# Fitting a nanobody to a bacterial nucleotidyl transferase domain

How can a binder cover exposed aromatic side chains while also satisfying the acidic loop and backbone groups beside them? That is the problem at this site on a bacterial polymerase nucleotidyl transferase domain-containing protein.

The target's sequence: MTANDYKIARELKEMLASQTNLLDFRVFGSRARGDADTESDMDVFVEVESLTPEVKEKIHETTWAVGFKNFMVISPLIVSRFELEQTALRSSSIIRSITREGVTV

The starting nanobody, 119 residues long: QVQLQESGGGLVQAGGSLRLSCAASGSISSLKYIGWYRQAPGKLRELVAAIDRRDRTYYADSVKGRFTISRDNAKNTVYLQMNSLKAEDTAVYYCNARSSLGGEYYDYWGQGTQVTVSS

The predicted pose of the binder on its target:
């Protein structure tokens, strides 16, 4: 990840931590692997303690605003602790990839 | 490199509707963000609505539920449907697009179109 990518991701993480019960936050995909170009989106993994429609909307609004400010299209994958602990999502290929390759900020 | 041309402004009575169009030179699907700002006399320019290249939208609180942004990539055009217009919606409306290319950041602006809402 570039220094600019770290700066943007850290800004978003800090805002979400102040607004939600954030449990985990990672950059994944091409920017985490280091094979992104400057035009690539930023994929972020967002785990919260509990996910309501209000929390989900807040995460989307905040993510959009940080992205807009920084000329970065940021795409959140939003999950709850329940989904990761109590459903098949834990063993999905995307969650395994995030666990293996995801970059904490 | 991207030129934006607004149309659809005019005079309308309060409670009425207008549809603004922003035609782009080139493909709008490559732009990261495209949307609308407005500026009333003596006020700062404010973001009204925007859409990103993944079709996620933003609306200012003052227009939520009344305005809808949409795009037609085939026509290289972004629309702002403005319903239930109020006197405070009177402003010059500017189309804006944001992109990056070769590591540089770009803001593109249209010339603006006047919207006047009469009481």
């Amino acid at each position: 990840m570039t220094a600019n990518d770290y700066k943007i991701a850290r800004e978003l993480k800090e805002m979400l931590a102040s607004q939600t019960n954030l449990l985990d936050f990672r950059v994944f995909g091409s920017r985490a692997r280091g094979d992104a170009d400057t035009e690539s989106d930023m994929d972020v993994f967002v785990e919260v303690e509990s996910l309501t429609p209000e929390v989900k909307e807040k995460i989307h609004e905040t993510t959009w605003a940080v992205g807009f400010k920084n000329f970065m299209v940021i795409s959140p994958l939003i999950v709850s602790r329940f989904e990761l602990e109590q459903t098949a999502l834990r063993s999905s290929s995307i969650i395994r990839s995030i666990t293996r390759e995801g970059v904490t900020v | 490199q991207v030129q934006l041309q607004e149309s659809g402004g005019g005079l309308v009575q309060a409670g009425g509707s207008l549809r603004l169009s922003c035609a782009a030179s080139g493909s709008i699907s490559s732009l990261k963000y495209i949307g609308w700002y407005r500026q009333a006399p003596g006020k700062l320019r404010e973001l009204v609505a925007a859409i990103d290249r993944r079709d996620r939208t933003y609306y200012a609180d003052s227009v939520k539920g009344r305005f809808t942004i949409s795009r037609d990539n085939a026509k290289n055009t972004v629309y702002l449907q403005m319903n239930s217009l109020k006197a405070e919606d009177t402003a010059v409306y500017y189309c804006n697009a944001r992109s990056s290319l070769g590591g540089e950041y770009y803001d593109y602006w249209g010339q603006g179109t006047q919207v006047t809402v009469s009481s």

Numbering runs sequentially along each chain, without an antibody scheme. All structures here are predicted, and every outcome is a computed score of the interface, not a measurement.

The target presents W64, G67 and F68 on a helix, F71, M72 and V73 on a loop, and I74 and S75 on a strand. The acidic E39 and D41 lie on another loop. Each variant is compared with the working design, the best one so far, beginning with the starting nanobody.

## 1. Y33V/R98W

What happens with valine in CDR1 and tryptophan in CDR3? The variant is far inferior by the score. The binder's Y33 lies against target W64, G67, F68 and V73 and hydrogen-bonds to the backbone of F68 and M72, while its R98 contacts F68 and F71. With both replaced, no reliable pose emerges, and either change could be responsible.

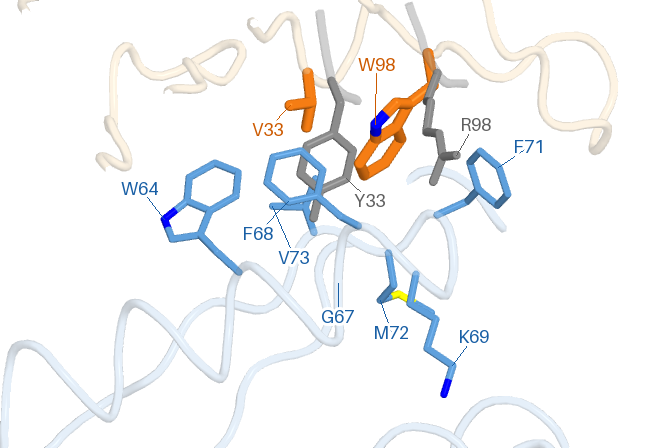
Y33V/R98W near target W64, F68 and F71, with old side chains gray, new ones orange and target residues blue. These views use one predicted model apiece and draw its polar contacts as dashes; the description keeps to bonds found in a majority of the models.

## 2. Y33K

How does lysine fare at binder position 33? By the score it is far inferior, and its placement on the target is uncertain. A flexible, charged chain is probably a poor substitute for a flat ring among these largely nonpolar target residues.

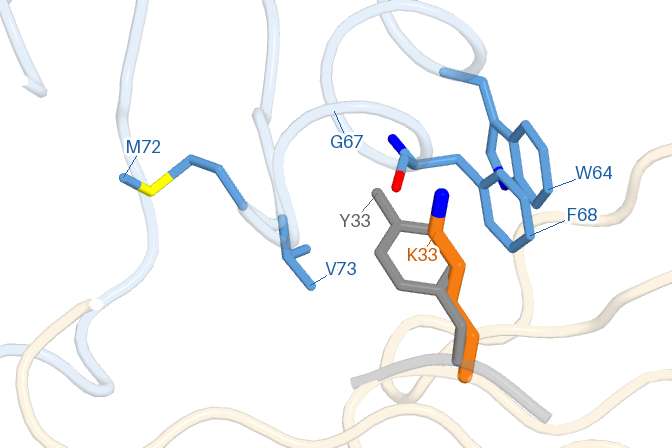
Y33K laid onto the earlier design's pose, beside target W64, F68 and V73.

## 3. Y33E

And the opposite charge? Glutamate is also far inferior, again without a convincing pose. Since both charges fare badly, the likely trouble is losing the ring and burying a charge of either sign.

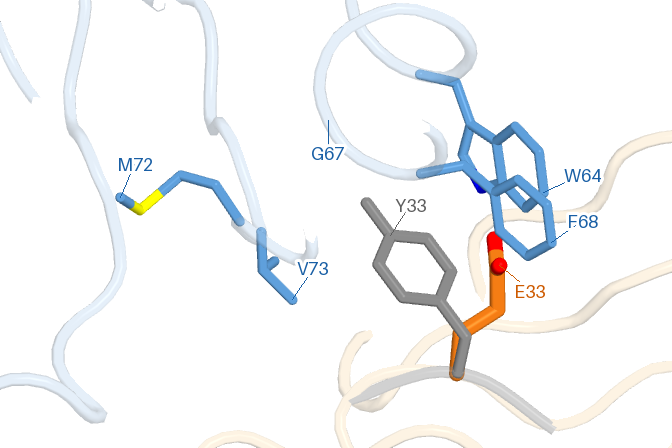
Y33E superimposed on the earlier pose, with target W64, G67 and F68.

## 4. Y33V/T57I

What if valine at 33 comes with isoleucine in CDR2? The pair scores as far inferior, with no dependable binding geometry. The binder's T57 only grazes target W64. Suspicion falls on Y33V, which is shared with variant 1 and shortens a central side chain, but it is not tested alone.

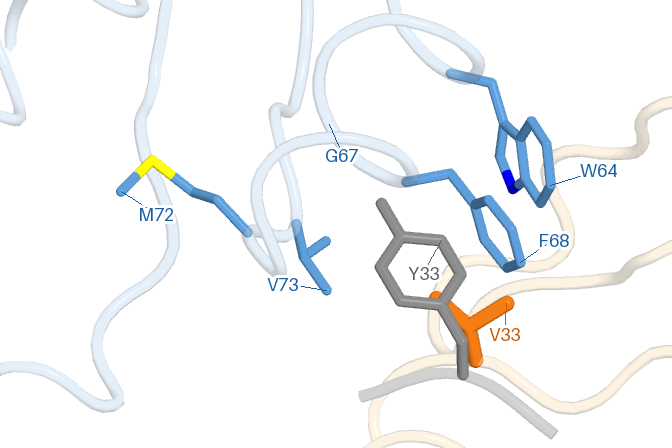
Y33V beside target W64, F68 and V73.

## 5. Y33F

What does removing only the tyrosine hydroxyl do? This variant is superior by the score and becomes the working design. F33 gives up both backbone hydrogen bonds, but keeps its packing on target W64, G67, F68 and V73 and extends it to F71 and M72. Binder K32 also gains a hydrogen bond to the backbone of target T38, and binder D52 gains one to W64. The ring, it seems, is what this nonpolar patch needs.

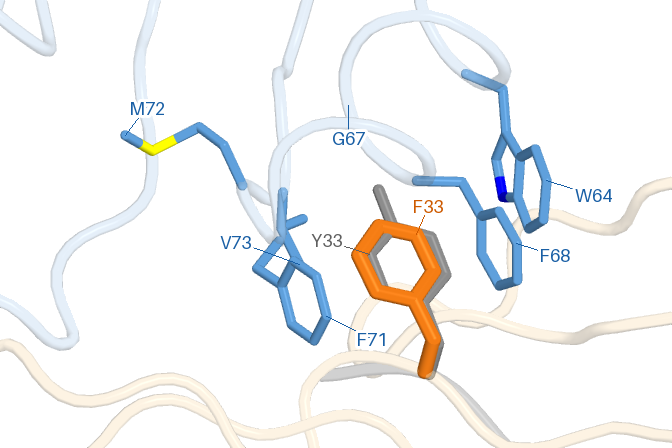
Y33F among target W64, F68, F71, M72 and V73.

## 6. T57I/Y58I

How do two adjacent isoleucines serve CDR2? They are inferior by the score. Position 57 stays peripheral, and I58 rests on target W64 as Y58 does. However, binder L47 loses its contact with F68, and the hydrogen bonds from binder D52 to W64 and binder R56 to S75 disappear. The branched side chains may shift the binder's seating, though their effects cannot be separated.

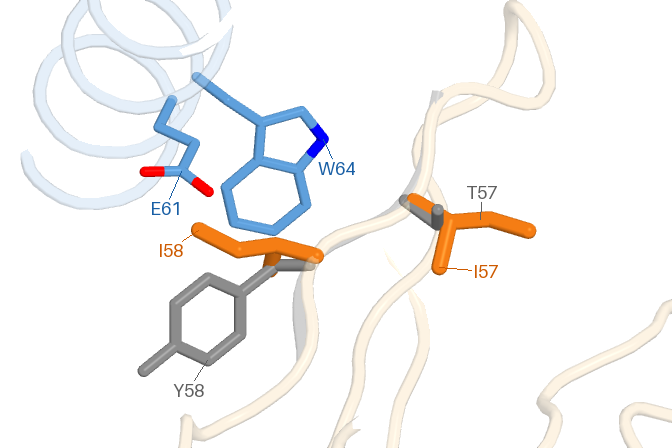
T57I/Y58I next to target E61 and W64.

## 7. F33M/Y106T

What follows from methionine at 33 and threonine in CDR3? The score rates the variant far inferior, and the complex cannot be modelled with confidence. The binder's Y106 only brushes target F71, so losing the extensively packed F33 ring is the likelier cause.

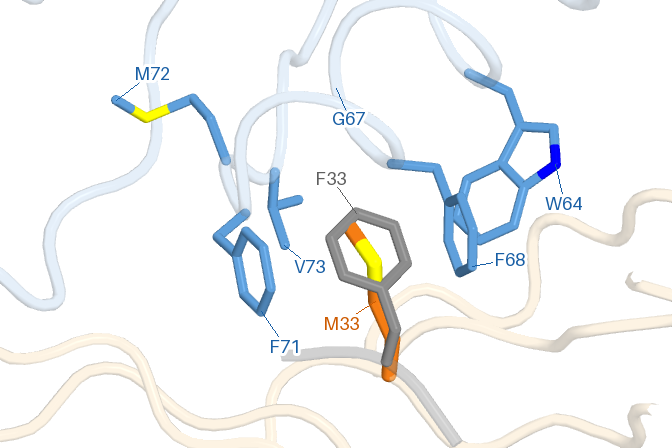
F33M with target W64, F68, F71 and V73.

## 8. F33M/I51K

How does that methionine do alongside lysine in CDR2? It is again far inferior, with no settled pose. The binder's I51 hardly reaches target W64, although a charge there could disturb the nanobody's own fold. The two results with methionine suggest that a flexible nonpolar chain cannot stand in for the ring.

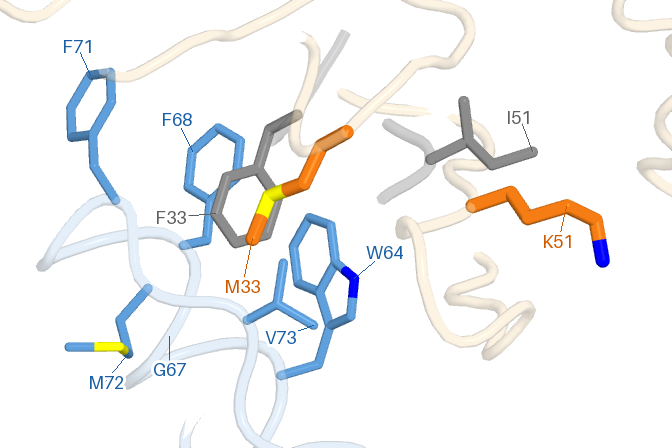
F33M/I51K near target W64, G67 and F68.

## 9. R98I/G102D

What do isoleucine and aspartate bring to CDR3? The result is far inferior by the score. I98 still meets target F68 and F71 but lacks the arginine's hydrogen bond to the F68 backbone. Position 102, which skims target T38 and E39 as glycine, skims only T38 as aspartate. Binder K32 loses E39, and binder D52 and R56 lose hydrogen bonds to W64. Both replacements make the binder more negative, which may suit this acidic neighborhood poorly.

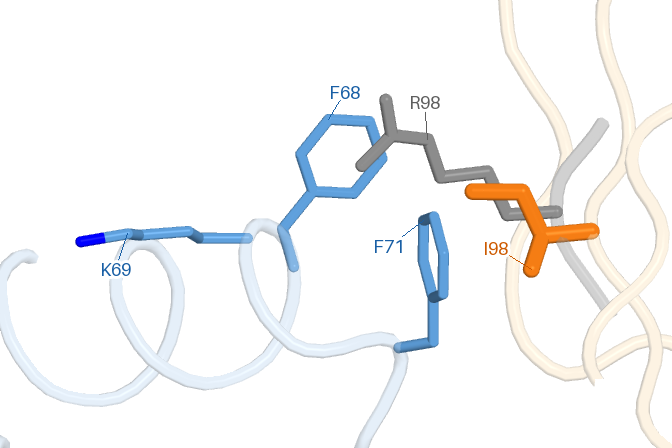
R98I beside target F68, K69 and F71.

## 10. R56I

How does isoleucine compare with arginine at CDR2 position 56? It is inferior by the score. The binder's R56 hydrogen-bonds to target S75 and the I74 backbone, and to W64 through its own backbone, whereas I56 simply packs against W64. Binder R54 picks up bonds to I74 and S75 but loses its salt bridge to D41. The compact side chain apparently offers too little surface to repay these losses.

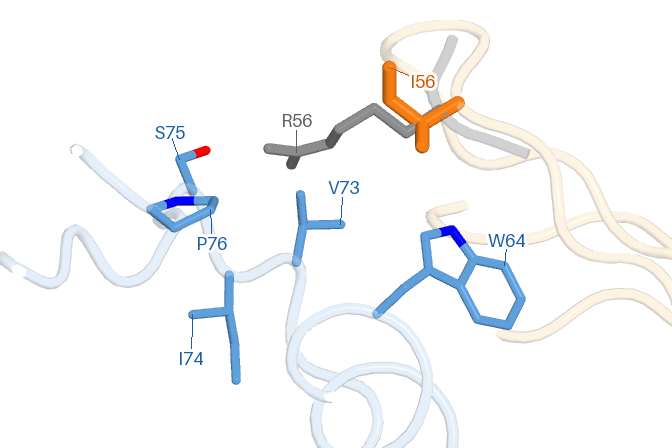
R56I with target W64, I74 and S75.

## 11. D52L

What comes of leucine at CDR2 position 52? The variant is far inferior and has no trustworthy pose. The binder's D52 hydrogen-bonds to target W64 and sits against V73. Despite those nonpolar neighbors, the spot may need a small polar residue, perhaps to hold the loop in shape.

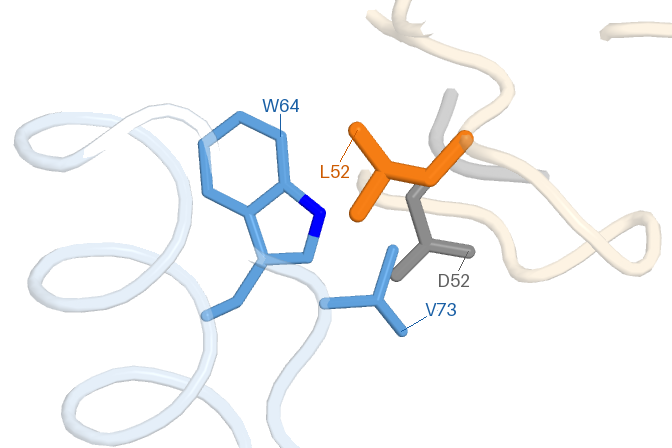
D52L near target W64 and V73.

## 12. F33L/D107H

What about leucine at 33 with histidine in CDR3? By the score this is far inferior, and the docking is uncertain. The binder's D107 contacts target F71, so its replacement may contribute. Still, the result matches every other variant lacking an aromatic ring at 33.

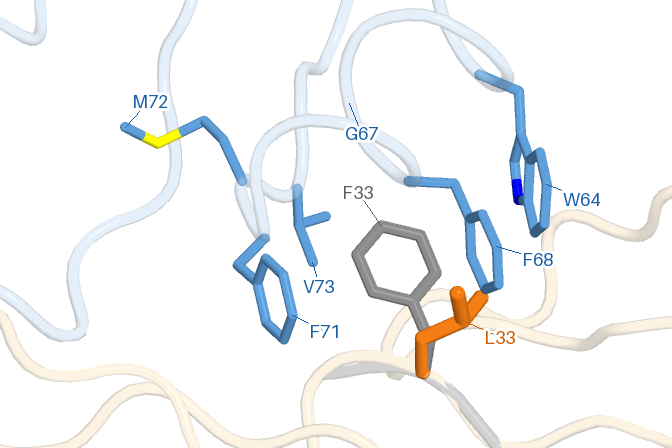
F33L placed on the earlier design's pose, among target W64, F68 and F71.

## 13. K32I/R56Y

How does isoleucine in CDR1 combine with tyrosine in CDR2? The combination is far inferior by the score. The binder's K32, though close to the like-charged target R31, hydrogen-bonds to the backbone of T38 and F71 and lies against E39 and V73. I32 touches only F71. Y56 trades the arginine's hydrogen bonds for packing on target H60 and W64. Meanwhile, binder F33 loses V73 and binder R54 loses its salt bridge to D41.

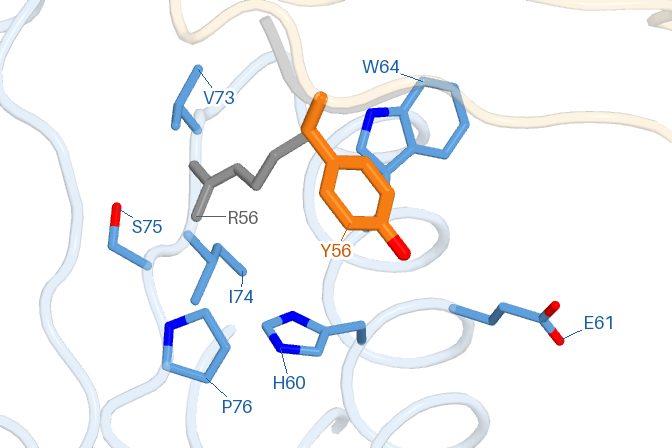
R56Y with target H60, W64 and S75.

## 14. R56Y/S99T

What if tyrosine at 56 is paired with threonine in CDR3? The variant is superior by the score, and both replacements enter the working design. Y56 again covers target H60 and W64, while T99, like the serine, only grazes F71. Binder L47 gains contact with W64 and binder R54 with V73, although binder D52 loses its hydrogen bond. A broad ring plausibly covers this helix better than isoleucine can, but a contribution from S99T cannot be excluded. The contrast with variant 13 points to K32I as the costly replacement there.

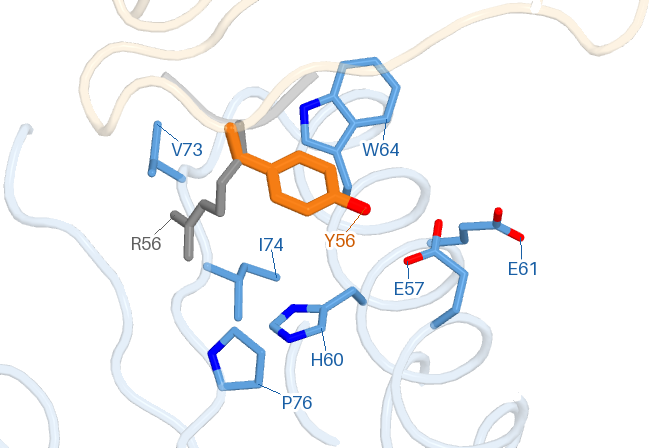
R56Y beside target H60, E61 and W64.

## 15. R54N/Y105F

Where do asparagine in CDR2 and phenylalanine in CDR3 leave the design? Far inferior, by the score. The binder's R54 forms salt bridges with target D41 and D43, hydrogen-bonds to S75 and packs along V73. The shorter, neutral N54 makes only a hydrogen bond to D41. Position 105 contacts target F71 either way, so the lost reach and charge at 54 are the more probable explanation.

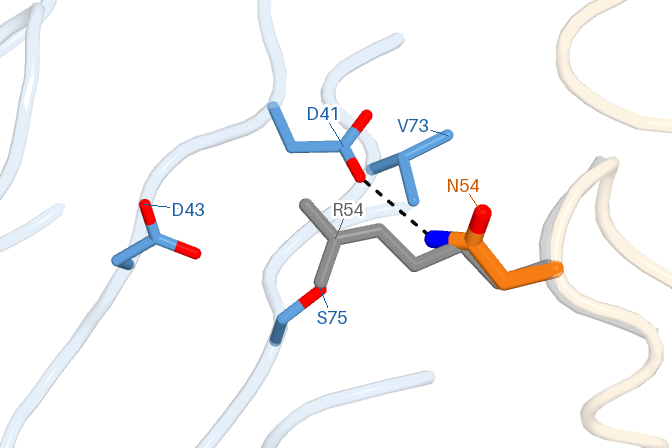
R54N near target D41, D43, V73 and S75.

## 16. Y106L

What does leucine do at CDR3 position 106? It is about level by the score and is not carried forward. Both side chains make only glancing contact with target F71. This tolerance supports the idea that F33M caused the drop in variant 7.

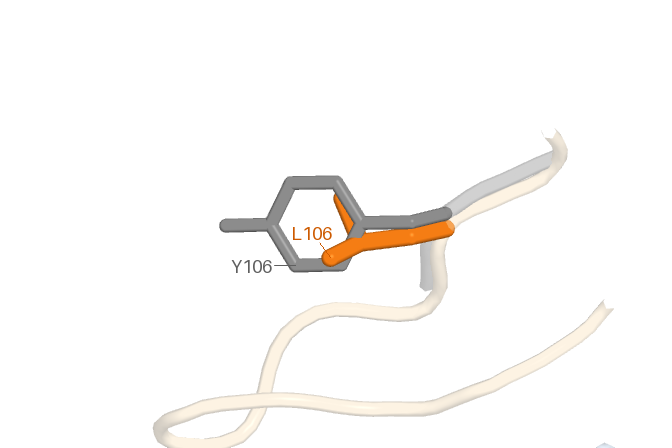
Y106L, with no target residue close enough to be drawn.

## 17. R98K/Y105N

How do lysine and asparagine fare together in CDR3? They are superior by the score, and the working design takes both. K98 keeps the positive charge and the packing on target F68 and F71, but drops the hydrogen bond to the F68 backbone. N105 touches F71 as the tyrosine does. These contacts do not explain the gain, and neither replacement can be credited alone.

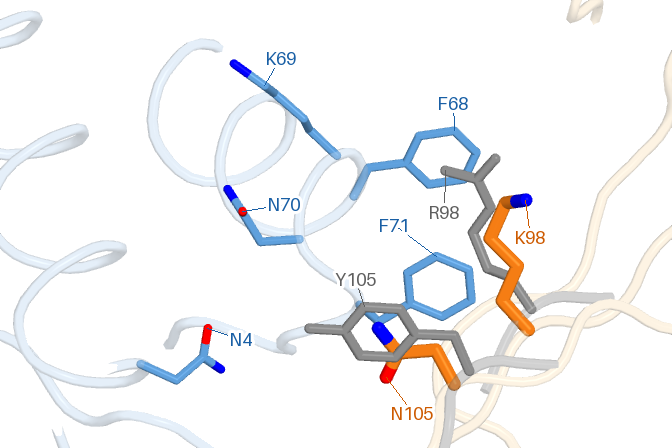
R98K/Y105N near target N4, F68 and F71.

## 18. K98V/G103L

What is the effect of valine and leucine in CDR3? The variant scores as far inferior. The binder's K98 spans target F68 and F71, whereas V98 reaches only F71. Position 103 stays marginal to target T38. Binder K32 moves away from both R31 and E39, and binder R53 gains contact with V73. Lost length and charge at 98 may be the cause, though replacing a glycine could also strain the loop.

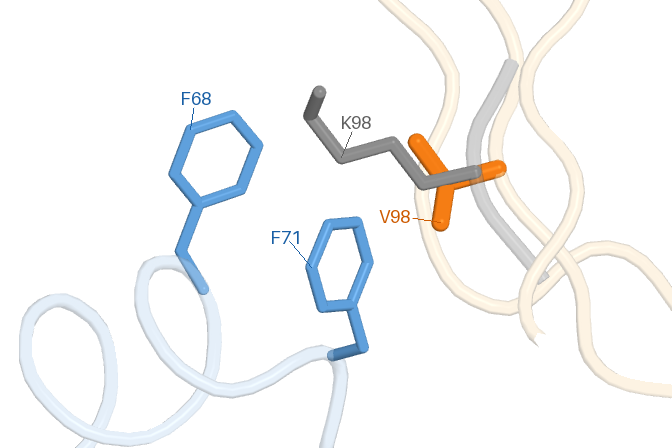
K98V beside target F68 and F71.

## What does this target want from a binder?

The best design is variant 17, carrying Y33F/R56Y/R98K/S99T/Y105N. It is far superior to the start by the score, and its interface is predicted with confidence.

Its sequence: QVQLQESGGGLVQAGGSLRLSCAASGSISSLKFIGWYRQAPGKLRELVAAIDRRDYTYYADSVKGRFTISRDNAKNTVYLQMNSLKAEDTAVYYCNAKTSLGGENYDYWGQGTQVTVSS

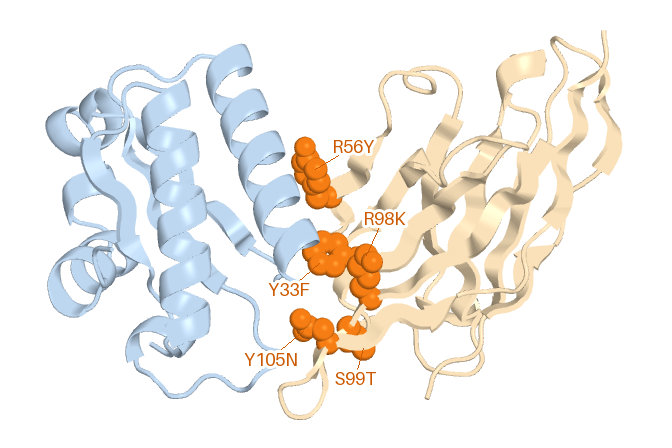
The final complex, with the target pale blue, the binder pale orange and the side chains that differ from the start as orange spheres.

The predictions favor an aromatic ring at binder position 33, preferably phenylalanine, against the target patch running from W64 to V73. They also favor covering W64 with binder L47, A50, Y56 and Y58, with Y56 extending to H60.

Around this core, the better designs keep long, positive side chains. Binder K32 bonds to the backbone of target T38 and F71, and R53 pairs with D41. R54, in the final model, lies along V73 and S75 and bonds to the I74 backbone. Lysine or arginine at 98 spans F68 and F71. Position 52 appears to need something small and polar, while 106 accepts leucine.

The predictions argue against charged or aliphatic residues at 33, leucine at 52 and isoleucine at 56. They also disfavor shortening and neutralizing 32, 54 or 98, although that evidence comes from paired replacements.